# Reading a nanobody interface on a DUF2059 protein

The target is a DUF2059 domain-containing protein, possibly just one domain of it. Its site is mostly helical and mixes hydrophobic, polar and charged side chains.

Target sequence: MPRIQKLLLPLLFTAALAACDQKPTREEQILANLPLQEAYDHNIERMAALLTRTHPQLDAATISNVLRKHLTVEDQRQDLYKLYSEKNFSDAEFATIVAATHDPAKAKALEQTEEGKRLSDKLTGLMRETARDKKVQALAEQRMQQVEQELEKLEKPGA

Starting nanobody: QVQLQESGGGTVQPGGSLKLSCSAAPEKGIIIYLMGWFRQAPGQEREFVAGIRGSDGKTYYADSVKGRFTISRDNAMNAVYLQMNSVKAEDTAVYYCAAILPMILGLDLDQKIYWGQGTQVTVSS

Predicted structure:
Amino acid sequence: MPRIQKLLLPLLFTAALAACDQKPTREEQILANLPLQEAYDHNIERMAALLTRTHPQLDAATISNVLRKHLTVEDQRQDLYKLYSEKNFSDAEFATIVAATHDPAKAKALEQTEEGKRLSDKLTGLMRETARDKKVQALAEQRMQQVEQELEKLEKPGA
Amino acid sequence: QVQLQESGGGTVQPGGSLKLSCSAAPEKGIIIYLMGWFRQAPGQEREFVAGIRGSDGKTYYADSVKGRFTISRDNAMNAVYLQMNSVKAEDTAVYYCAAILPMILGLDLDQKIYWGQGTQVTVSS
Repeated sequence: MPRIQKLLLPLLFTAALAACDQKPTREEQILANLPLQEAYDHNIERMAALLTRTHPQLDAATISNVLRKHLTVEDQRQDLYKLYSEKNFSDAEFATIVAATHDPAKAKALEQTEEGKRLSDKLTGLMRETARDKKVQALAEQRMQQVEQELEKLEKPGA
Repeated sequence: QVQLQESGGGTVQPGGSLKLSCSAAPEKGIIIYLMGWFRQAPGQEREFVAGIRGSDGKTYYADSVKGRFTISRDNAMNAVYLQMNSVKAEDTAVYYCAAILPMILGLDLDQKIYWGQGTQVTVSS
């Protein structure tokens, strides 16, 4: 590095330390480390493929568009923020989950440890508690009813 | 979160009839969006056969079984039935009961479909 840049480093360190003192929020870490868009797209595509069987007059692209209108990636993002929040998982626990999500060999090795079993049980328990919530169930059912209503309109002959 | 048990599989002659049953044991408070039947013949992918929507009982059938198979339900028993009539050799498969939950985005990174262990149906001349 040029010697002039070394003299400017204290000022850059001061500005950089102010920026670096703001550790990323858990929400920022979730967005950076979990494959949200890919998982959302996969979930929509699998549901669309299923619905082509129950709505054979409609193609998968049409059904996918209806699904995305009523079940948005923003909805999934908000639910992930709640599930993986700092209230539920420490920074160390979250880092372990992220590592396991990215590496199947690490996930498998982790399952054989007491910490991994505890963490897996904790995640499973939180997901089950959320799924049993009456408001969550009612909203999910309402969204699927809206999807079905729109698909049925698209299937109607021009009557 | 949903346990499924199938029964009623077996051997049947072409043109004969068979009734499959599936009981669902969802955890309390879990809503099932769709229950139904899929089948898988050797060397083929699992294919949809018939379904019944949980909210209003609307039924759905694959073209290959329309007019021959009837899906029905018993809400008191959380059970779904597949009446198979006029069976053909091509109906030979392992039949799987399935329960599809409404999409609850953000709970996990995969769609919620629960499967039974399967019951063999063999149509033999």

Numbering runs sequentially along each chain, following no antibody scheme. All structures and binding effects here come from computation rather than measurement.

## CDR1 and the middle of CDR3

What happens with G29D in CDR1 and L105A in CDR3?

Prediction: The candidate outperforms the starting design in silico, and both replacements carry forward. Asp29 forms a salt bridge with target Lys134. Ala105 gives up leucine's contacts with target Tyr40, Leu71 and Asp75 but gains a backbone hydrogen bond to Asn43. The pose shifts, and neither replacement can take sole credit.

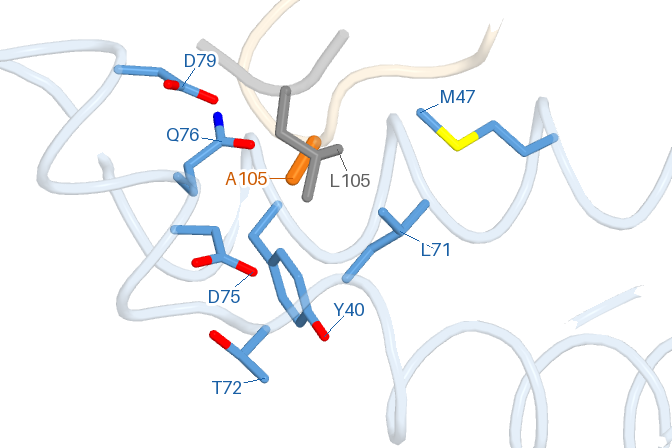
L105A near target Tyr40, Leu71 and Gln76, with the old side chain gray, the new one orange and target residues blue. Here and below, any dashes link polar atoms that lie close in one sampled model; a bond that most other predictions lack is treated as absent in the text.

What about adding L101T and M103W in CDR3?

Prediction: Modelled affinity falls sharply. Thr101 loses leucine's contact with target Ala131, while Trp103 trades target Leu50 and Leu51 for Asn43, Ile44 and Leu71. Tryptophan's bulk may contribute to the accompanying change of pose.

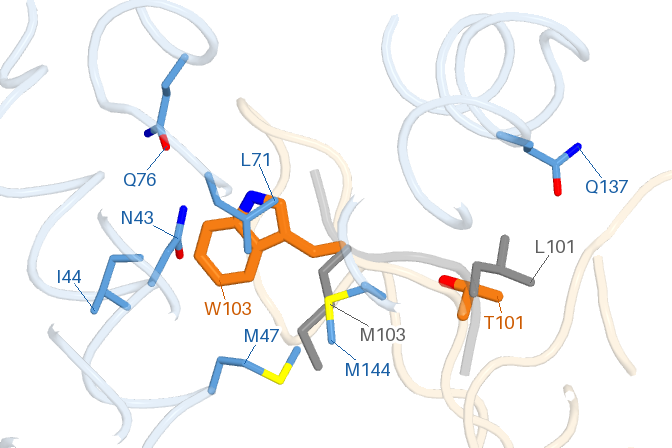
M103W and L101T, with target Met47, Leu71 and Met144.

Does lengthening a CDR3 acid through D108E matter?

Prediction: This is a poorer predicted binder. Asp108 forms a salt bridge with target Arg46, whereas Glu108 only grazes target Asn43 and Met127. The charge is unchanged, so its placement probably matters.

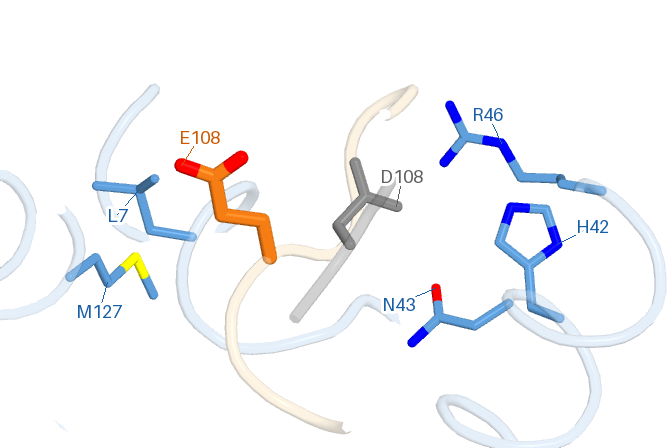
D108E beside target Asn43, Arg46 and Met127.

How does M103F, in the same loop, fare?

Prediction: Computed affinity rises, and Phe103 joins the best design so far. It keeps methionine's contacts with target Met47, Leu50, Leu51 and Met144 and also reaches Leu67. A phenyl ring plausibly fills this hydrophobic pocket more fully, where tryptophan may be too large.

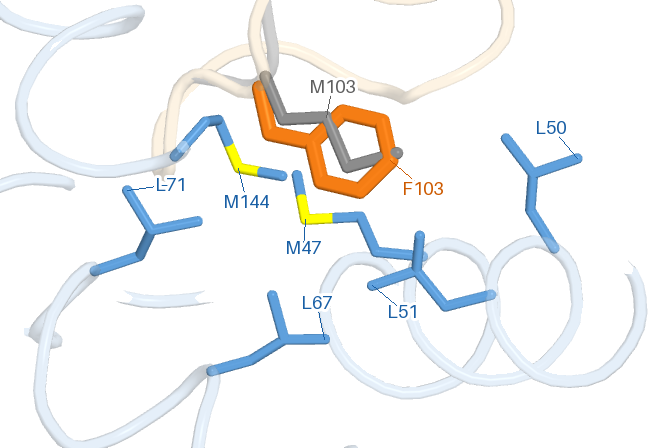
M103F among target Met47, Leu50, Leu51, Leu67 and Met144.

## Along CDR3 and across to CDR2

What follows from D110N and Y114G, late in CDR3?

Prediction: The candidate greatly underperforms the best design so far in silico. Neutral Asn110 loses the salt bridge to target Arg46 and the backbone hydrogen bond to Arg128. Gly114 lacks the tyrosine side chain that engages target Arg128 and Arg132. The pose moves, and either loss could be responsible.

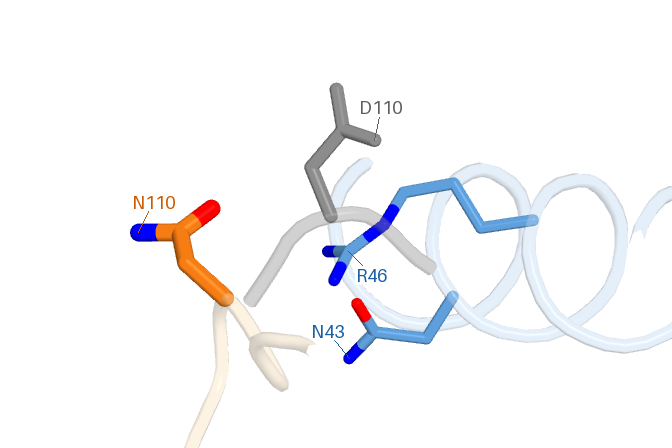
D110N near target Asn43 and Arg46, with the old binder overlaid on the new pose.

Suppose CDR3 takes A105I and G106K instead?

Prediction: Expected affinity drops steeply, and the pose shifts. Ile105 loses alanine's backbone hydrogen bond to target Asn43. Lys106 keeps glycine's backbone bond to target Asp79 and adds contact with Val136. Branching at 105 or reduced flexibility at 106 may strain the loop.

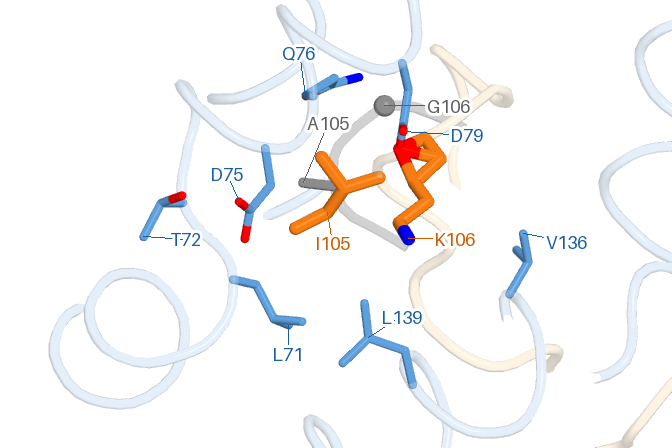
A105I and G106K near target Leu71, Gln76, Asp79 and Val136.

What does L107R do at the next position?

Prediction: It makes a much poorer predicted binder. Leu107 rests against target Met127, Thr130 and Ala131, with a backbone hydrogen bond to Asn43. Arg107 manages only glancing contacts, suggesting that this largely nonpolar patch suits a long, charged side chain poorly.

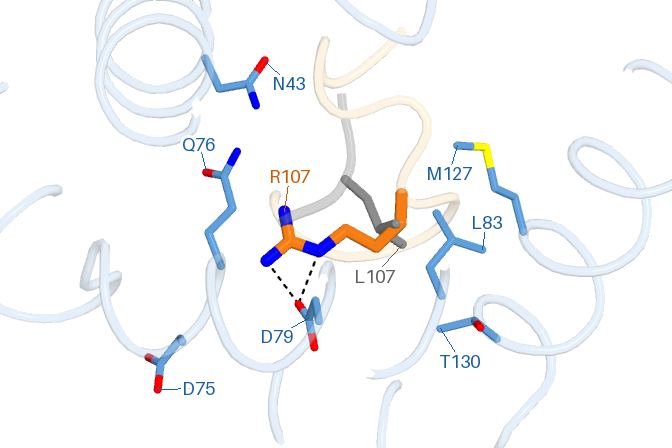
L107R with target Asn43, Met127 and Thr130.

How about Y60R in CDR2 with G106D in CDR3?

Prediction: Computed affinity falls a long way. Tyr60 leans on target Thr54; Arg60 hydrogen-bonds to that residue's backbone and forms a salt bridge with target Glu155. Asp106, however, loses the backbone bond to target Asp79 and puts a like charge beside it. That repulsion may outweigh the gains.

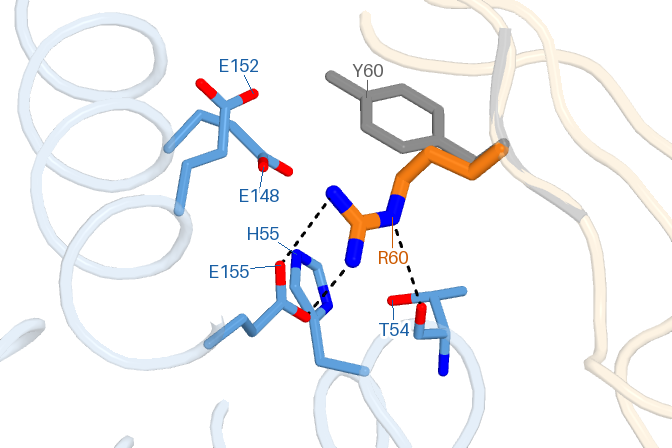
Y60R near target Thr54, His55 and Glu155, with the old binder overlaid on the new pose.

What if A105L restores the original CDR3 leucine, alongside K112L?

Prediction: Modelled affinity is essentially unchanged. Leu105 adds contacts with target Tyr40, Ile44 and Met47, but binder Leu107 and Asp110 lose backbone hydrogen bonds, perhaps offsetting this. Position 112 hardly meets the target either way. Ala105 and Lys112 stay, though alanine itself seems inessential.

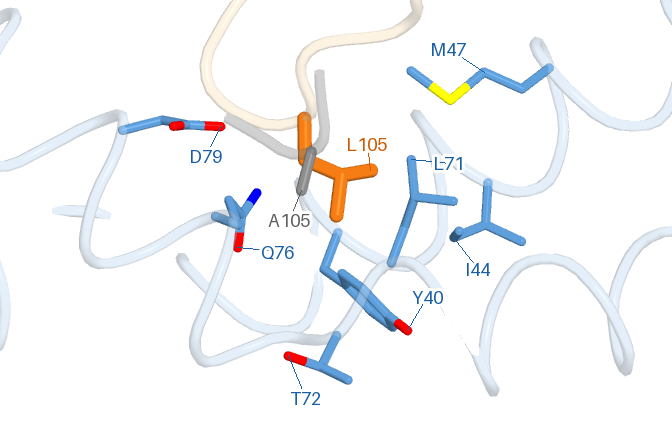
A105L among target Tyr40, Ile44, Met47 and Leu71.

Where do F103L and L107H, both in CDR3, lead?

Prediction: The pair underperforms in silico. Leu103 keeps target Met47 and Met144 but misses Leu50, Leu51 and Leu67. His107 leaves the target patch around Met127. Reduced hydrophobic packing at either position could explain the result.

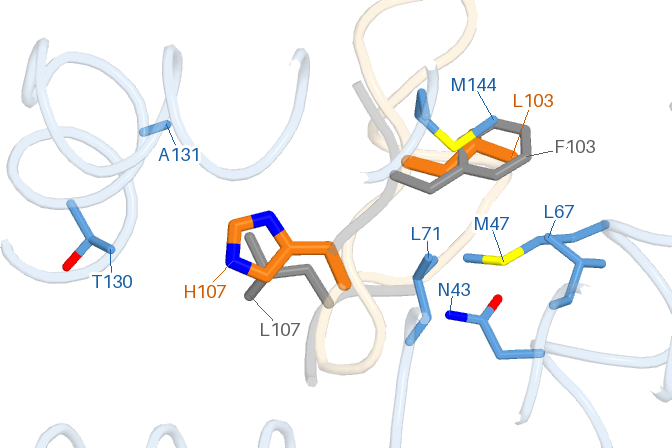
F103L and L107H with target Met47, Leu67, Ala131 and Met144.

## CDR1 and its neighbouring loops

What comes of combining I30E in CDR1, R53K in CDR2 and A105R in CDR3?

Prediction: The result is a far poorer predicted binder. Glu30 loses isoleucine's contact with target Arg132. Lys53 keeps the salt bridge to target Glu148 but not Glu152. Arg105 leaves alanine's partners for target Ala131. With the pose shifting too, these effects cannot be separated.

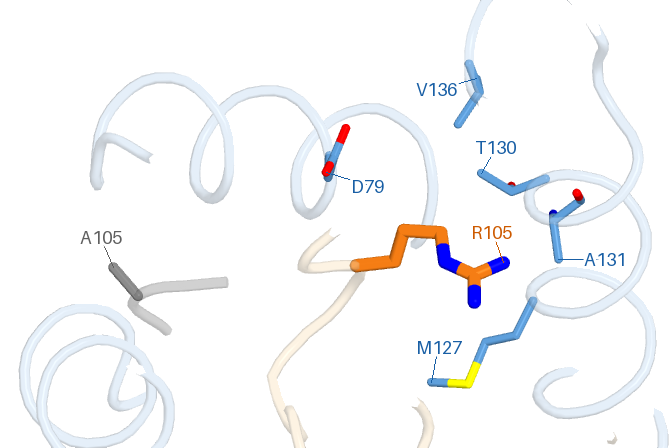
A105R near target Asp79 and Ala131, with the old binder overlaid on the new pose.

And Y33T alone, in CDR1?

Prediction: Expected affinity falls sharply. Tyr33 lies against target Leu51, Met144 and Glu148, hydrogen-bonding to the last, while Thr33 merely brushes target Glu141. Threonine also has a hydroxyl, but apparently lacks the ring's reach and packing surface.

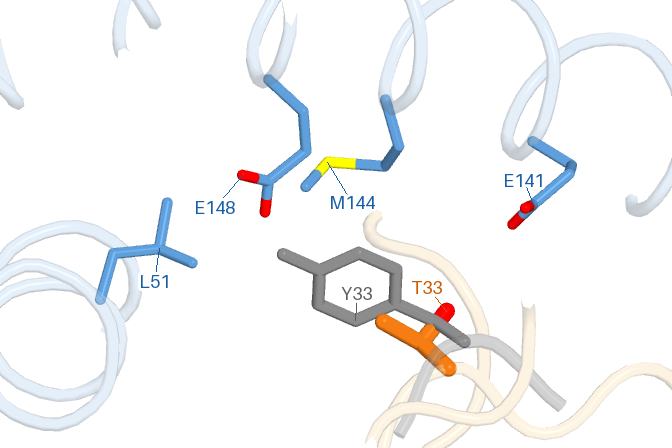
Y33T with target Leu51, Glu141, Met144 and Glu148.

## The end of CDR3 and the CDR2 edge

How do the CDR3 replacements Q111N and Y114Q compare?

Prediction: They underperform heavily in silico. Shorter Asn111 loses the hydrogen bond to target Arg128 and most contact with Met127. Gln114 keeps no lasting hold on target Arg128 or Arg132. Tyr114 again looks useful, although it is not changed alone.

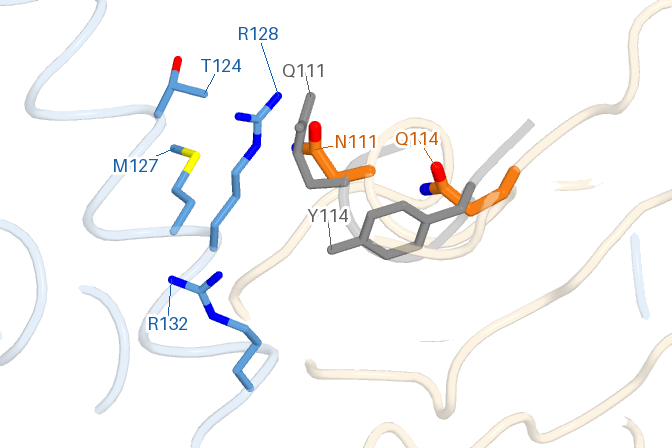
Q111N and Y114Q near target Met127, Arg128 and Arg132.

What is the effect of Y60L in CDR2 with D110S in CDR3?

Prediction: Computed affinity is far lower. Leu60 scarcely reaches target Thr54, and Ser110 gives up aspartate's bonds to target Arg46 and Arg128. As with Asn110, the missing negative charge is a plausible cause.

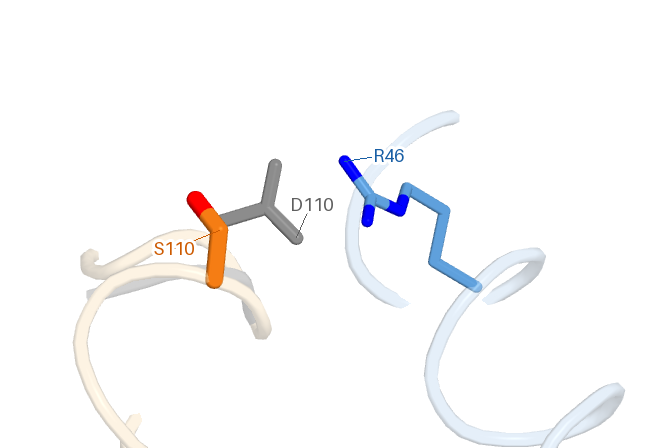
D110S beside target Arg46.

What about Y60F in CDR2 with L107F and L109S in CDR3?

Prediction: This candidate is a much poorer predicted binder. Phe60 still meets target Thr54, but Phe107 loses target Ala131, and Ser109 loses target Leu50 and the backbone bond to Asn43. The CDR3 replacements therefore seem the likelier cause.

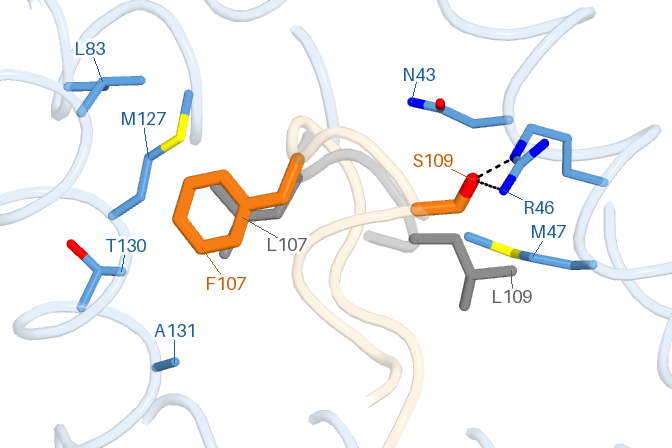
L107F and L109S with target Asn43, Arg46, Met127 and Ala131.

How do S55R and Y60T in CDR2 fare with K112I in CDR3?

Prediction: Together they outperform the best design so far in silico, and all are kept. Arg55 settles against target Gln145, which serine only grazes. Thr60 preserves contact with target Thr54, and Ile112 remains peripheral. Binder Leu34 also gains target Thr54, and binder Leu109 gains target Met47. The added packing may help, but no single replacement earns the credit.

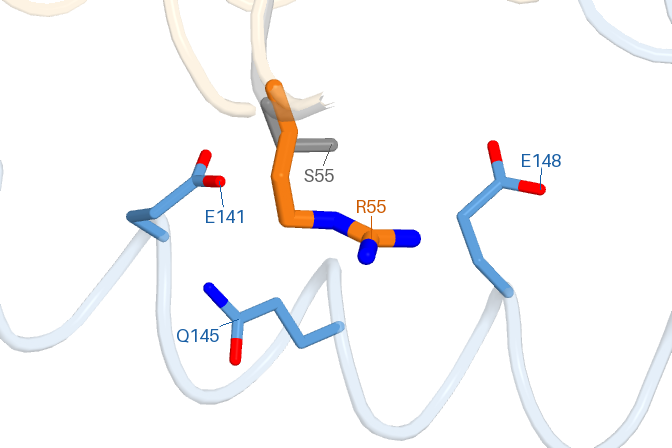
S55R near target Glu141, Gln145 and Glu148.

## The whole interface

The best design overall carries G29D, S55R, Y60T, M103F, L105A and K112I. It is a far better predicted binder than the start, with a confidently modelled interface.

Final sequence: QVQLQESGGGTVQPGGSLKLSCSAAPEKDIIIYLMGWFRQAPGQEREFVAGIRGRDGKTTYADSVKGRFTISRDNAMNAVYLQMNSVKAEDTAVYYCAAILPFIAGLDLDQIIYWGQGTQVTVSS

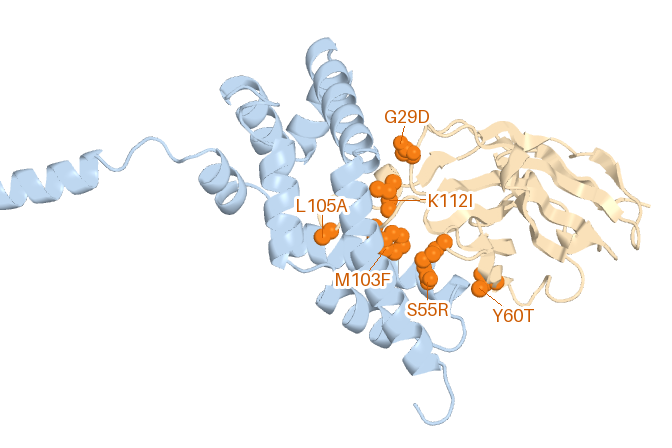
The final complex, with the target pale blue, the binder pale orange and side chains that differ from the start as orange spheres.

The predictions favor a hydrophobic centre: binder Phe103 in the pocket around target Met47 and Leu67, binder Leu107 against target Met127, and binder Tyr33 spanning target Leu51 to Glu148. They also favor the short acid Asp108 facing target Arg46. Single replacements support each of these choices.

Combined replacements suggest, less firmly, keeping binder Leu101 and Leu109 for packing, Asp29, Arg53 and Asp110 for salt bridges, and Tyr114 beside target Arg132. Binder position 105 accepts alanine or leucine, and 106 seems best left as glycine. The predictions argue against arginine at 107, glutamate at 108 and threonine at 33 and, more tentatively, against tryptophan at 103 or an acid beside target Asp79.